# Reading an antibody interface with a DUF4325 protein

The target was a DUF4325 domain-containing protein from Hyphomicrobiales, possibly one domain of a longer chain. Its binding site spanned helical stretches, a short connecting loop and the C-terminal tail. The binder was an antibody Fv. All structures and binding outcomes here were computed, not measured.

Target sequence: MVINLIDILPGAYTGEQGQVVYDMLSGHLKGGRNVTISFAGIDIATSAFVNAAFVPLLQIMALEEIKTNLKIVNSTKQINDMIKMRLTREAAREAA

Starting design: VH: QVQLVQSGAEVKKPGSSVKVSCKASGYSFSSYVMHWVRQAPGQGLEWMGIIAASFDTAYYNQRFKGRVTITADESTSTAYMELSSLRSEDTAVYYCARLISVRSNDDYWGQGTLVTVSS VL: DIVMTQTPLSLSVTPGQPASISCRSSQSLLNSKGNNLLHWYLQKPGQSPQLLIYKASNRASGVPDRFSGSGSGTDFTLKISRVEAEDVGVYYCMQTFDVPLTFGQGTKLEIK

A model of the two together, with the target as the first chain:
Amino acid sequence: MVINLIDILPGAYTGEQGQVVYDMLSGHLKGGRNVTISFAGIDIATSAFVNAAFVPLLQIMALEEIKTNLKIVNSTKQINDMIKMRLTREAAREAA
Amino acid sequence: QVQLVQSGAEVKKPGSSVKVSCKASGYSFSSYVMHWVRQAPGQGLEWMGIIAASFDTAYYNQRFKGRVTITADESTSTAYMELSSLRSEDTAVYYCARLISVRSNDDYWGQGTLVTVSS
Amino acid sequence: DIVMTQTPLSLSVTPGQPASISCRSSQSLLNSKGNNLLHWYLQKPGQSPQLLIYKASNRASGVPDRFSGSGSGTDFTLKISRVEAEDVGVYYCMQTFDVPLTFGQGTKLEIK
């Protein structure tokens, strides 16, 4: 399954936008299916967006499963580094 | 059965560096973060940081101000902690641990590695 | 950083008697899911820390039921209903609410 973010969102700025992404991808990933997220047309993502879209996956998947089953494409280094750092840091805590 | 086996004790001079290893077995190394915690003689526990091997990404306690580097090798299921510019205050037992998290209520610690910094 | 304050710092107990250790955090450790992210560890002499109680009140696997935890938010208590010789060591509370993870100063339990 491929989700092109600019087809469904004006940007990657808010927690509400992130929640839309999480709702779309969680069912597929929980079932062990692959999902590809394209950031084409989106240069910057905020921590609020990433925390809502991707961090909740830690409650249903191991880190290795997230890396294997979730593919991020057409993203900037800033977006990639943000996602990796937020997942890593949040794996050590449970304050959500 | 889960085991975290650390490298042996080290004696270091001030200003040098030390690299401690932690080999994990009995679970999927890449599925969980690995923590590093230290304990100075007769004192409490201090969290140093973590590594997510799957993402090759570490997060550090700011108290070490870039002196600590945490890495992992997925192929050997081994985490490493390197502490540079050693001071006498860095004399401690260094532990690796897989701590309780949102995904697991399990808790496993290495046996500890004594690092002594003296001139 | 979340500051964890333990009392007492030292405790001397007659075998078979109860013991109680308090831990207070500088901010609430209760998350939005209703979990208190406070855990208790025992470090026996010469050993690594071992988990006793997780999320304030749940006993870890293999921990005797004479150990119990209670509290919520900022104030937490570990109780040992009947202290045994094997309970000697240093007890730590630790929080996983926020990074850096932080520990209390420790409470040393001795048998008198």
């Amino acid at each position: 399954m491929v989700i092109n973010l600019i087809d469904i969102l004006p940007g990657a700025y808010t927690g509400e936008q992130g929640q839309v992404v999480y709702d779309m991808l969680s069912g597929h990933l929980k079932g062990g299916r692959n999902v590809t997220i394209s950031f084409a047309g989106i240069d910057i993502a905020t921590s609020a967006f990433v925390n809502a879209a991707f961090v909740p996956l830690l409650q249903i998947m191991a880190l290795e499963e997230i890396k294997t089953n979730l593919k991020i494409v057409n993203s900037t280094k800033q977006i990639n580094d943000m996602i990796k750092m937020r997942l890593t840091r949040e794996a050590a805590r449970e304050a959500a | 059965q889960v085991q975290l086996v650390q490298s042996g004790a080290e004696v270091k001079k001030p200003g040098s560096s030390v690299k401690v290893s932690c080999k994990a077995s009995g679970y999927s190394f890449s599925s969980y973060v690995m923590h590093w915690v230290r304990q100075a003689p007769g004192q409490g526990l201090e969290w140093m940081g973590i590594i997510a091997a799957s993402f090759d990404t570490a997060y550090y306690n700011q108290r070490f101000k870039g002196r600590v580097t945490i890495t992992a090798d997925e192929s050997t299921s081994t985490a490493y902690m390197e502490l540079s510019s050693l001071r006498s205050e860095d004399t401690a037992v260094y532990y690796c641990a897989r701590l309780i998290s949102v995904r697991s209520n399990d808790d496993y610690w290495g046996q500890g590695t004594l690092v002594t910094v003296s001139s | 950083d979340i500051v964890m304050t333990q009392t007492p710092l030292s405790l001397s107990v007659t075998p078979g008697q109860p013991a109680s250790i308090s831990c207070r955090s500088s901010q609430s450790l209760l998350n939005s899911k209703g979990n208190n992210l406070l855990h208790w560890y025992l470090q026996k002499p010469g050993q690594s820390p071992q988990l006793l109680i997780y999320k304030a009140s749940n006993r870890a696997s293999g921990v005797p039921d004479r150990f119990s935890g209670s509290g919520s938010g900022t104030d937490f208590t570990l109780k040992i209903s009947r202290v045994e010789a094997e309970d000697v060591g240093v007890y730590y509370c630790m929080q996983t609410f926020d990074v850096p993870l932080t520990f209390g100063q420790g409470t040393k339990l001795e048998i008198k």

Binder residues carry H: or L: for the heavy or light chain, and target residues have no prefix. Numbering is sequential along each chain, not by an antibody scheme. A script chose the mutations, and each candidate was built on and compared with the parent, the best design up to that point.

## The helical face and the tail

The first candidate was H:S30→Y/H:A58→M, under which binding was predicted to be worse. In CDR-H1, tyrosine lay against E64 and shared a backbone hydrogen bond with it, just as serine had. In CDR-H2, methionine only grazed M85, like alanine before it. These contacts did not explain the decline, and neither mutation could be singled out.

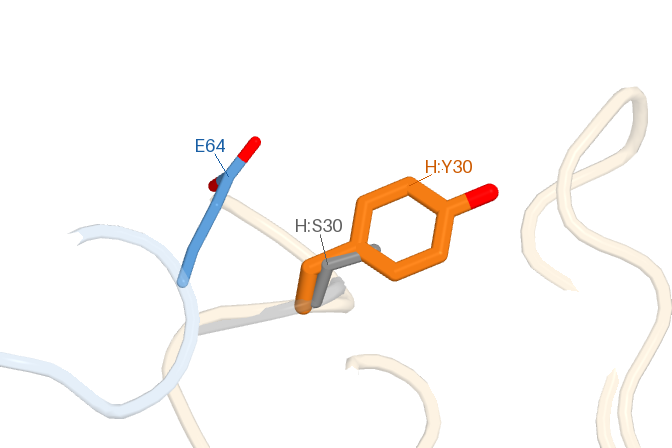
H:S30→Y beside E64, with the old side chain in gray, the new one in orange and the target in blue. Each close-up shows one of several predicted models, with close polar atoms joined by dashes; the description keeps to bonds found in a majority of the models.

The L:N31→Q/L:L101→N variant was expected to leave the binder less able to bind the target. The CDR-L1 asparagine had hydrogen-bonded to the E94 backbone and rested on A95, whereas glutamine hardly met either. Its extra methylene may have misplaced the amide. L:101 stayed at the margin of A92, but could have contributed too. The starting design remained the parent.

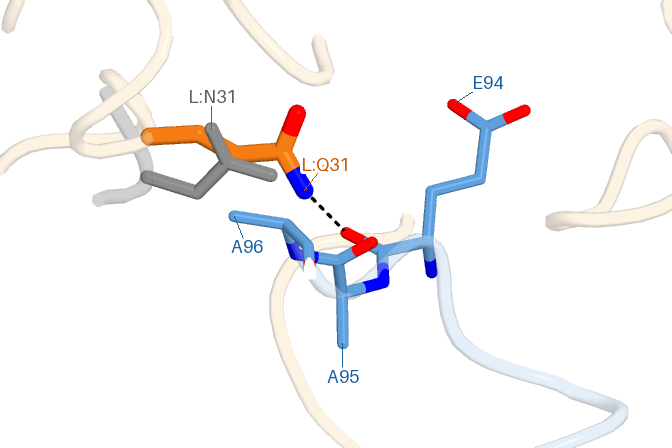
L:N31→Q with target residues E94, A95 and A96.

In the H:S54→A variant, the modelled interaction was strengthened, and this candidate became the parent. Alanine kept this CDR-H2 position against L63 and K67, although a hydrogen bond from its backbone to K67 was absent in this model. No new contact explained the gain. A methyl group may simply have suited leucine and the hydrocarbon stem of lysine better than a hydroxyl did.

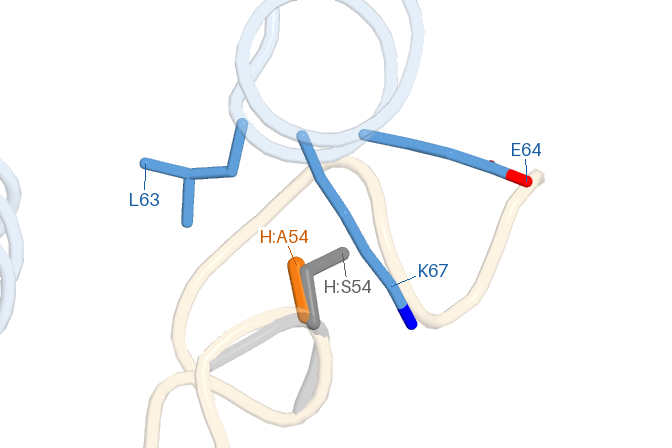
H:S54→A with target residues L63, E64 and K67.

H:A54→Y left the binder's predicted hold far looser than the parent's. Tyrosine stayed on K67 and restored the backbone hydrogen bond, but leaned on E64 instead of L63. Nearby, H:S30 lost its grip on E64 and H:F55 came away from I66. Polar contacts appeared elsewhere, yet the ring was probably too large to fit without displacing its neighbours. Alanine stayed.

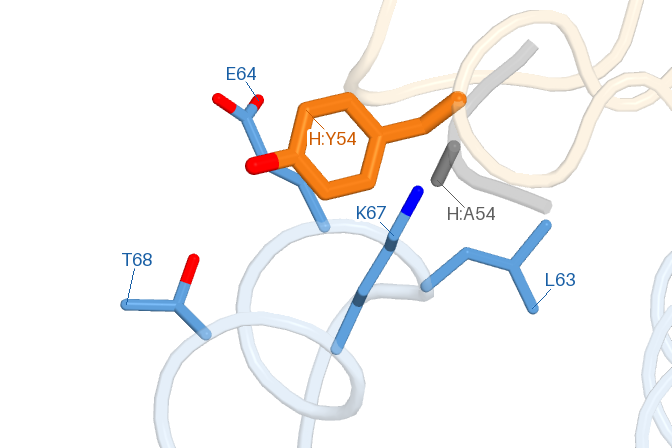
H:A54→Y among target residues L63, E64, K67 and T68.

## The loops around E94

With L:L37→P, predicted affinity improved, and the proline was carried forward. Both the old and new side chains sat against E94, so the contacts alone offered no explanation. Proline restricts backbone rotation, and it may have held CDR-L1 in a shape that suited the tail.

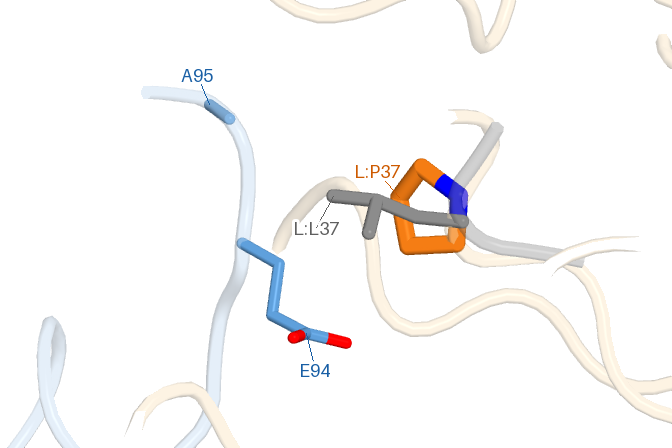
L:L37→P beside target residues E94 and A95.

For L:P37→Y, computed affinity was lower than the parent's. Tyrosine reached A95 as well as E94, but L:N31 lost both its contact with A95 and its hydrogen bond to the E94 backbone. The larger ring may have crowded the loop while giving up proline's restraint.

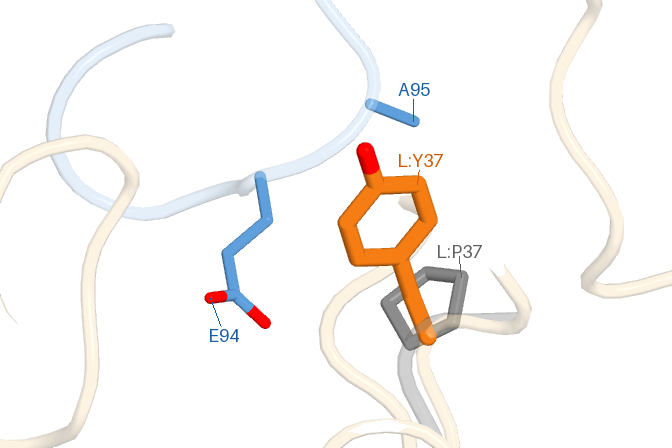
L:P37→Y beside target residues E94 and A95.

Under H:S101→N/L:T96→N, binding was predicted to be better, and both mutations joined the parent. In CDR-H3, serine had only brushed A91 and E94, while asparagine made a backbone-to-backbone hydrogen bond with A96. In CDR-L3, threonine had bonded to E94 alone. Asparagine still held E94, added a bond to the A92 backbone and lay along R93.

Around them, H:I100 met A95 and H:N105 engaged A96, although L:N31 lost contacts with the tail. An amide can both donate and accept hydrogen bonds, which plausibly suited this exposed backbone, but the credit belonged to the pair.

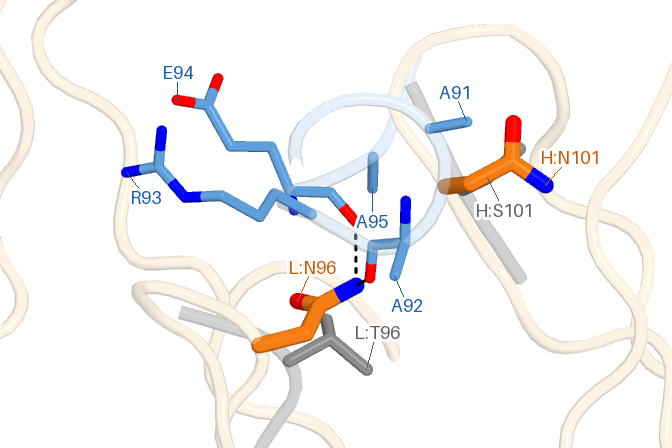
L:T96→N and H:S101→N along the target segment from A91 to A95.

## CDR-H1 and CDR-H3

The H:S30→N variant was expected to leave the binder just as able to bind the target, so serine stayed. Asparagine reproduced both the contact with E64 and the hydrogen bond between the backbones. That bond needs no particular side chain, which may be why either small polar residue served.

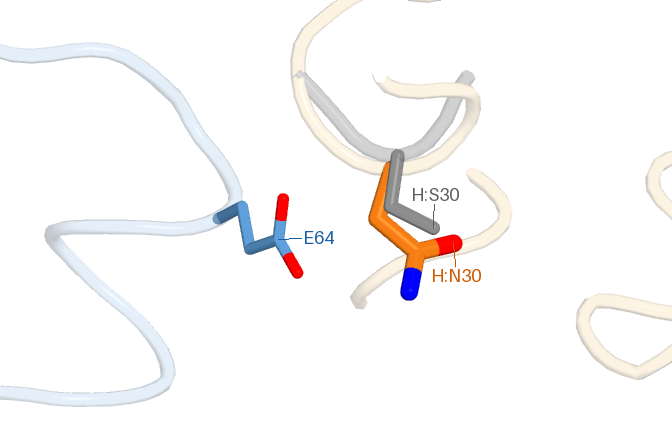
H:S30→N next to target residue E64.

In the H:V102→K variant, the predicted interaction was preserved. Valine had offered a backbone hydrogen bond to R93. Lysine stretched across L58 and Q59, formed a salt bridge with E90, and hydrogen-bonded with E90, R93 and E94. Meanwhile, H:V33 and H:H35 lost A92, and H:I100 lost A95. Those losses, or the cost of stripping water from a charge, may have cancelled the gains. The parent kept valine.

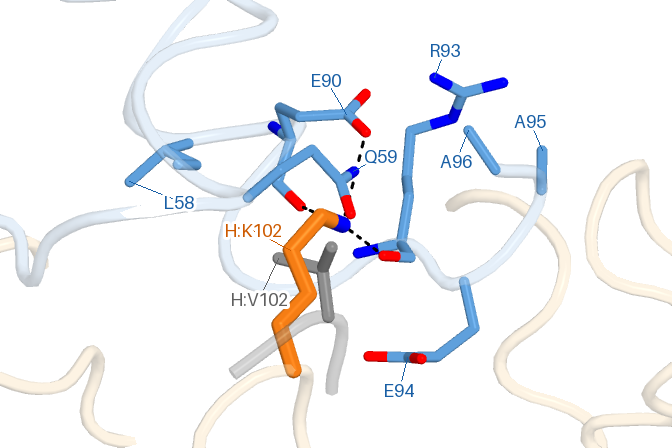
H:V102→K with target residues including L58, Q59, E90, R93 and E94.

H:V33→Y left the modelled hold on the target far looser. This CDR-H1 valine had nestled against A91 and A92. Tyrosine kept A91 but traded A92 for L63, while H:I50 shifted from T88 to A91 and H:S30 lost its backbone bond to E64. Alanines let a partner approach a helix closely, and the large ring probably spoiled that fit.

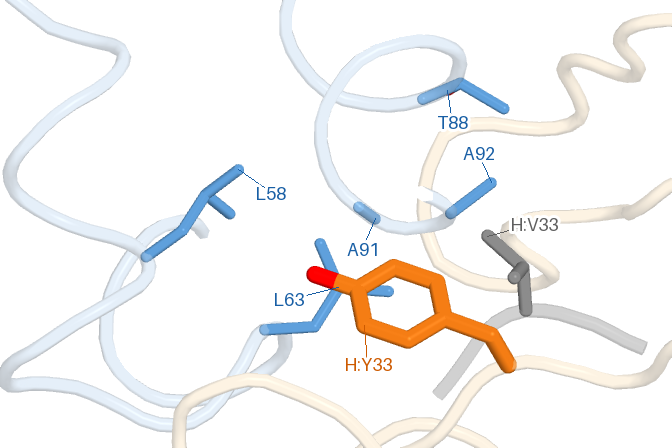
H:V33→Y with target residues L58, L63, T88, A91 and A92.

With H:N101→I, predicted affinity worsened. Isoleucine lost the backbone bond to A96 and found no lasting contact of its own, and its neighbours H:I100 and H:V102 let go of A95 and R93. Because asparagine had bonded through its backbone, the side chain's effect was probably indirect, perhaps through branched isoleucine favoring another loop shape.

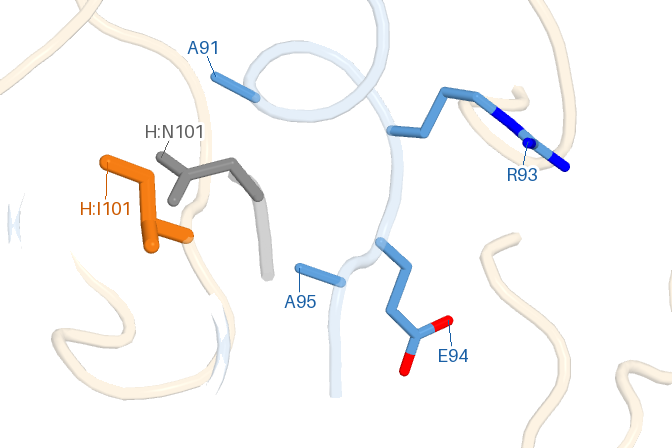
H:N101→I near target residues A91, R93, E94 and A95.

For H:V33→W, computed affinity was far lower than the parent's. Tryptophan touched L58, L63, T88 and A91 and hydrogen-bonded to the L87 backbone, but gave up A92. As with tyrosine, H:S30 lost its bond to E64, and now neither H:I50 nor H:T57 lay snugly on T88. The large side chain seemed to win its own contacts at the expense of the surrounding fit.

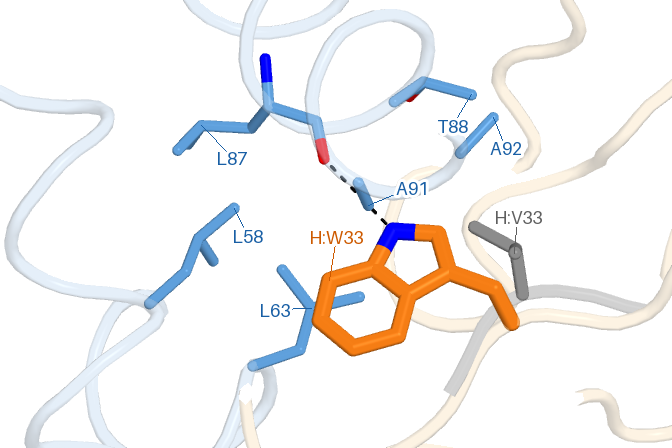
H:V33→W among target residues L58, L63, L87, T88, A91 and A92.

## CDR-L1 at the tail, CDR-H2 on the helices

Under L:P37→L, which restored the starting residue, binding was predicted to be worse. Leucine met E94 just as proline did, but across the tail, CDR-H3 lost its contact with A95 and its backbone bonds to R93 and A96. Proline had now outranked leucine in two backgrounds, consistent with a role in shaping the loop, and it stayed.

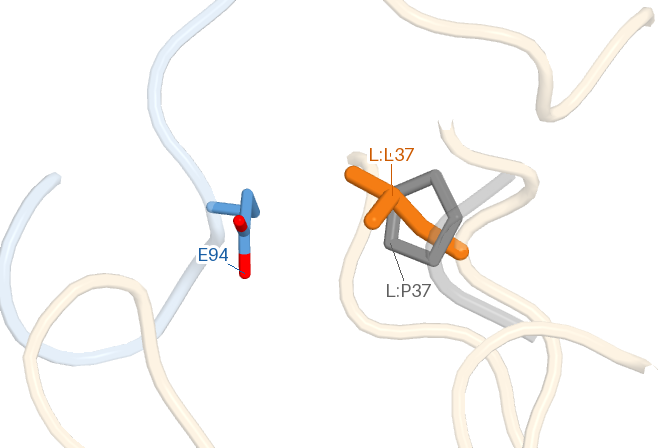
L:P37→L beside target residue E94.

The H:F55→E variant was expected to leave the binder far less able to bind the target. Phenylalanine had sat among L63, K67, K84 and L87, all of which glutamate merely skimmed. The lysines might suggest a home for a negative charge, but no salt bridge formed with them. Their hydrocarbon stems and the leucines apparently made a greasy patch better suited to a nonpolar ring.

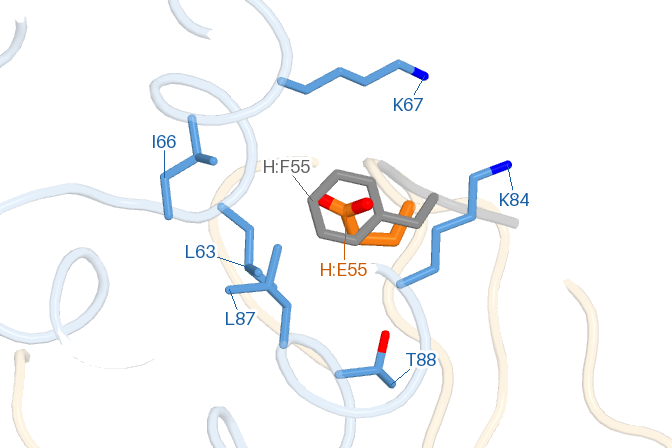
H:F55→E among target residues L63, I66, K67, K84, L87 and T88.

## The CDR3 loops, from M61 to the tail

In the H:R103→Y variant, the modelled interaction was weakened. Arginine had lain along L58 and M61 while hydrogen-bonding to the backbones of Q59 and M61. Tyrosine kept most of this and added A62, but lost the Q59 bond. The loop also shed contacts with R93, A95 and A96. A long, rigid phenol may have been less suited to bonding along this stretch of backbone.

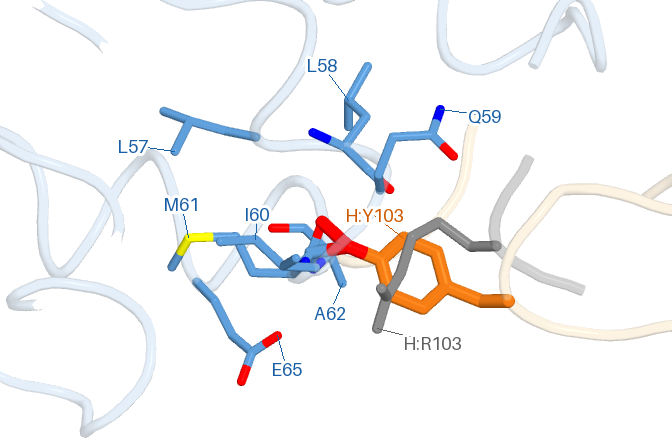
H:R103→Y with target residues including L58, Q59, M61 and A62.

L:N96→S left the predicted hold looser than the parent's. Serine retained only the backbone-to-backbone bond with E94, giving up the bond to A92 and the close fit along R93 and E94. H:N105 also parted from A96. Serine was probably too short to replace the amide, which suggested that asparagine mattered here in its own right.

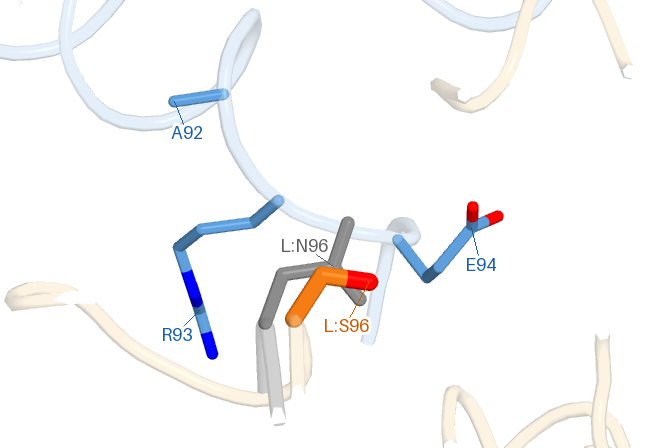
L:N96→S beside target residues A92, R93 and E94.

With H:V102→F/H:N105→F, predicted affinity worsened. The ring at H:102 reached L58 and A95, but the backbone bond to R93 disappeared. At H:105, asparagine had touched A96 and bonded to its backbone, whereas phenylalanine made no stable contact. Trading hydrogen bonds for hydrophobic bulk may have suited the tail poorly, though the two mutations' effects could not be separated.

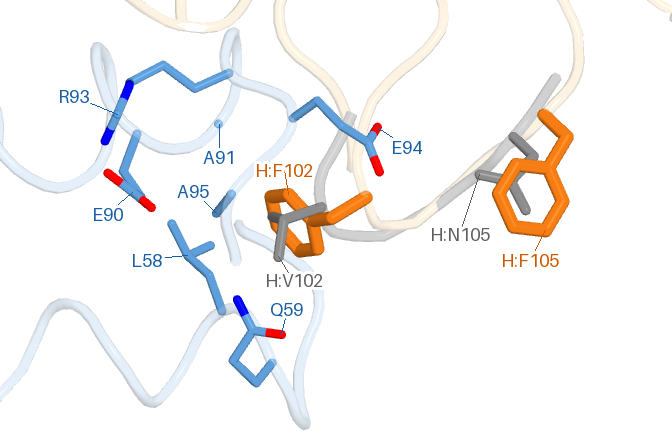
H:V102→F/H:N105→F with target residues including L58, R93, E94 and A95.

For H:R103→H, computed affinity was similar to the parent's, and arginine stayed. Histidine rested on M61 and A62 and bonded to the M61 backbone, with L58 replacing Q59 as its other backbone partner. It lost the same tail contacts as tyrosine had, so those losses alone could not explain tyrosine's result. Bridging separate points on the target backbone, as arginine and histidine both did, was a likelier distinction.

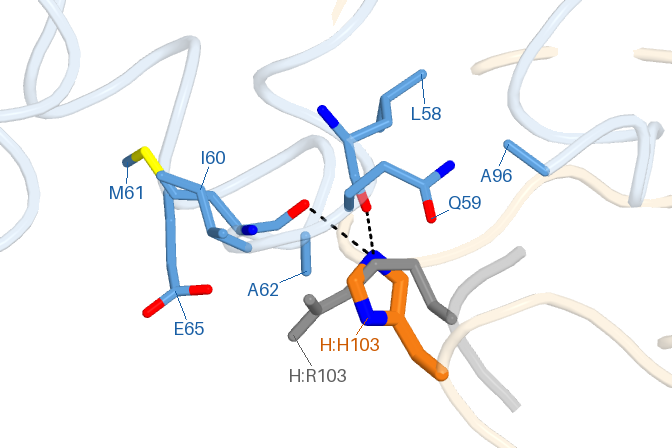
H:R103→H with target residues including L58, Q59, M61 and A62.

## The whole interface

The best design carried H:S54→A/H:S101→N/L:L37→P/L:T96→N. It was predicted to bind far better than the starting design, and its interface was modelled with confidence.

Final design: VH: QVQLVQSGAEVKKPGSSVKVSCKASGYSFSSYVMHWVRQAPGQGLEWMGIIAAAFDTAYYNQRFKGRVTITADESTSTAYMELSSLRSEDTAVYYCARLINVRSNDDYWGQGTLVTVSS VL: DIVMTQTPLSLSVTPGQPASISCRSSQSLLNSKGNNPLHWYLQKPGQSPQLLIYKASNRASGVPDRFSGSGSGTDFTLKISRVEAEDVGVYYCMQNFDVPLTFGQGTKLEIK

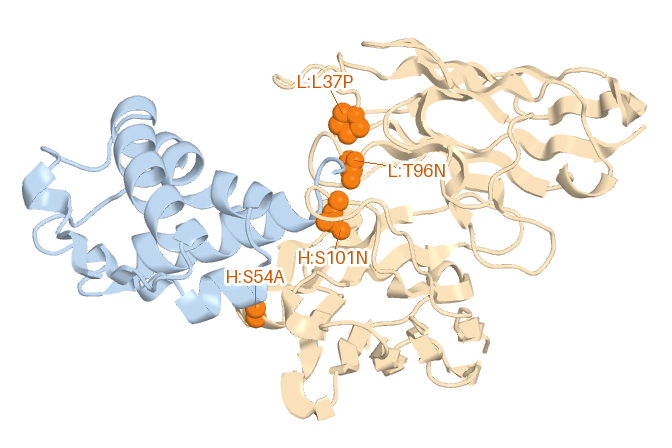
The final complex, with the target in pale blue, the binder in pale orange and the side chains that differ from the start as orange spheres.

On the helices, the predictions favored nonpolar side chains sized to the surface: compact valine at H:33 against A91 and A92, alanine at H:54 beside L63, and phenylalanine at H:55 among L63, K67, K84 and L87. The largest predicted losses all came from this region.

Along the tail, they favored hydrogen bonding to the target backbone, with asparagine at L:96 and H:101, together with proline at L:37 beside E94. Near M61, H:103 did best with a polar side chain able to bridge the backbone, either arginine or histidine. There was also latitude for asparagine at H:30 and lysine at H:102.

The predictions argued most strongly against large aromatics at H:33 or H:54 and a negative charge at H:55. They also disfavored leucine or tyrosine at L:37, serine at L:96, isoleucine at H:101 and tyrosine at H:103. Extra contacts at one residue were a poor guide, and the models generally preferred side chains that fitted while leaving their neighbours seated on the target.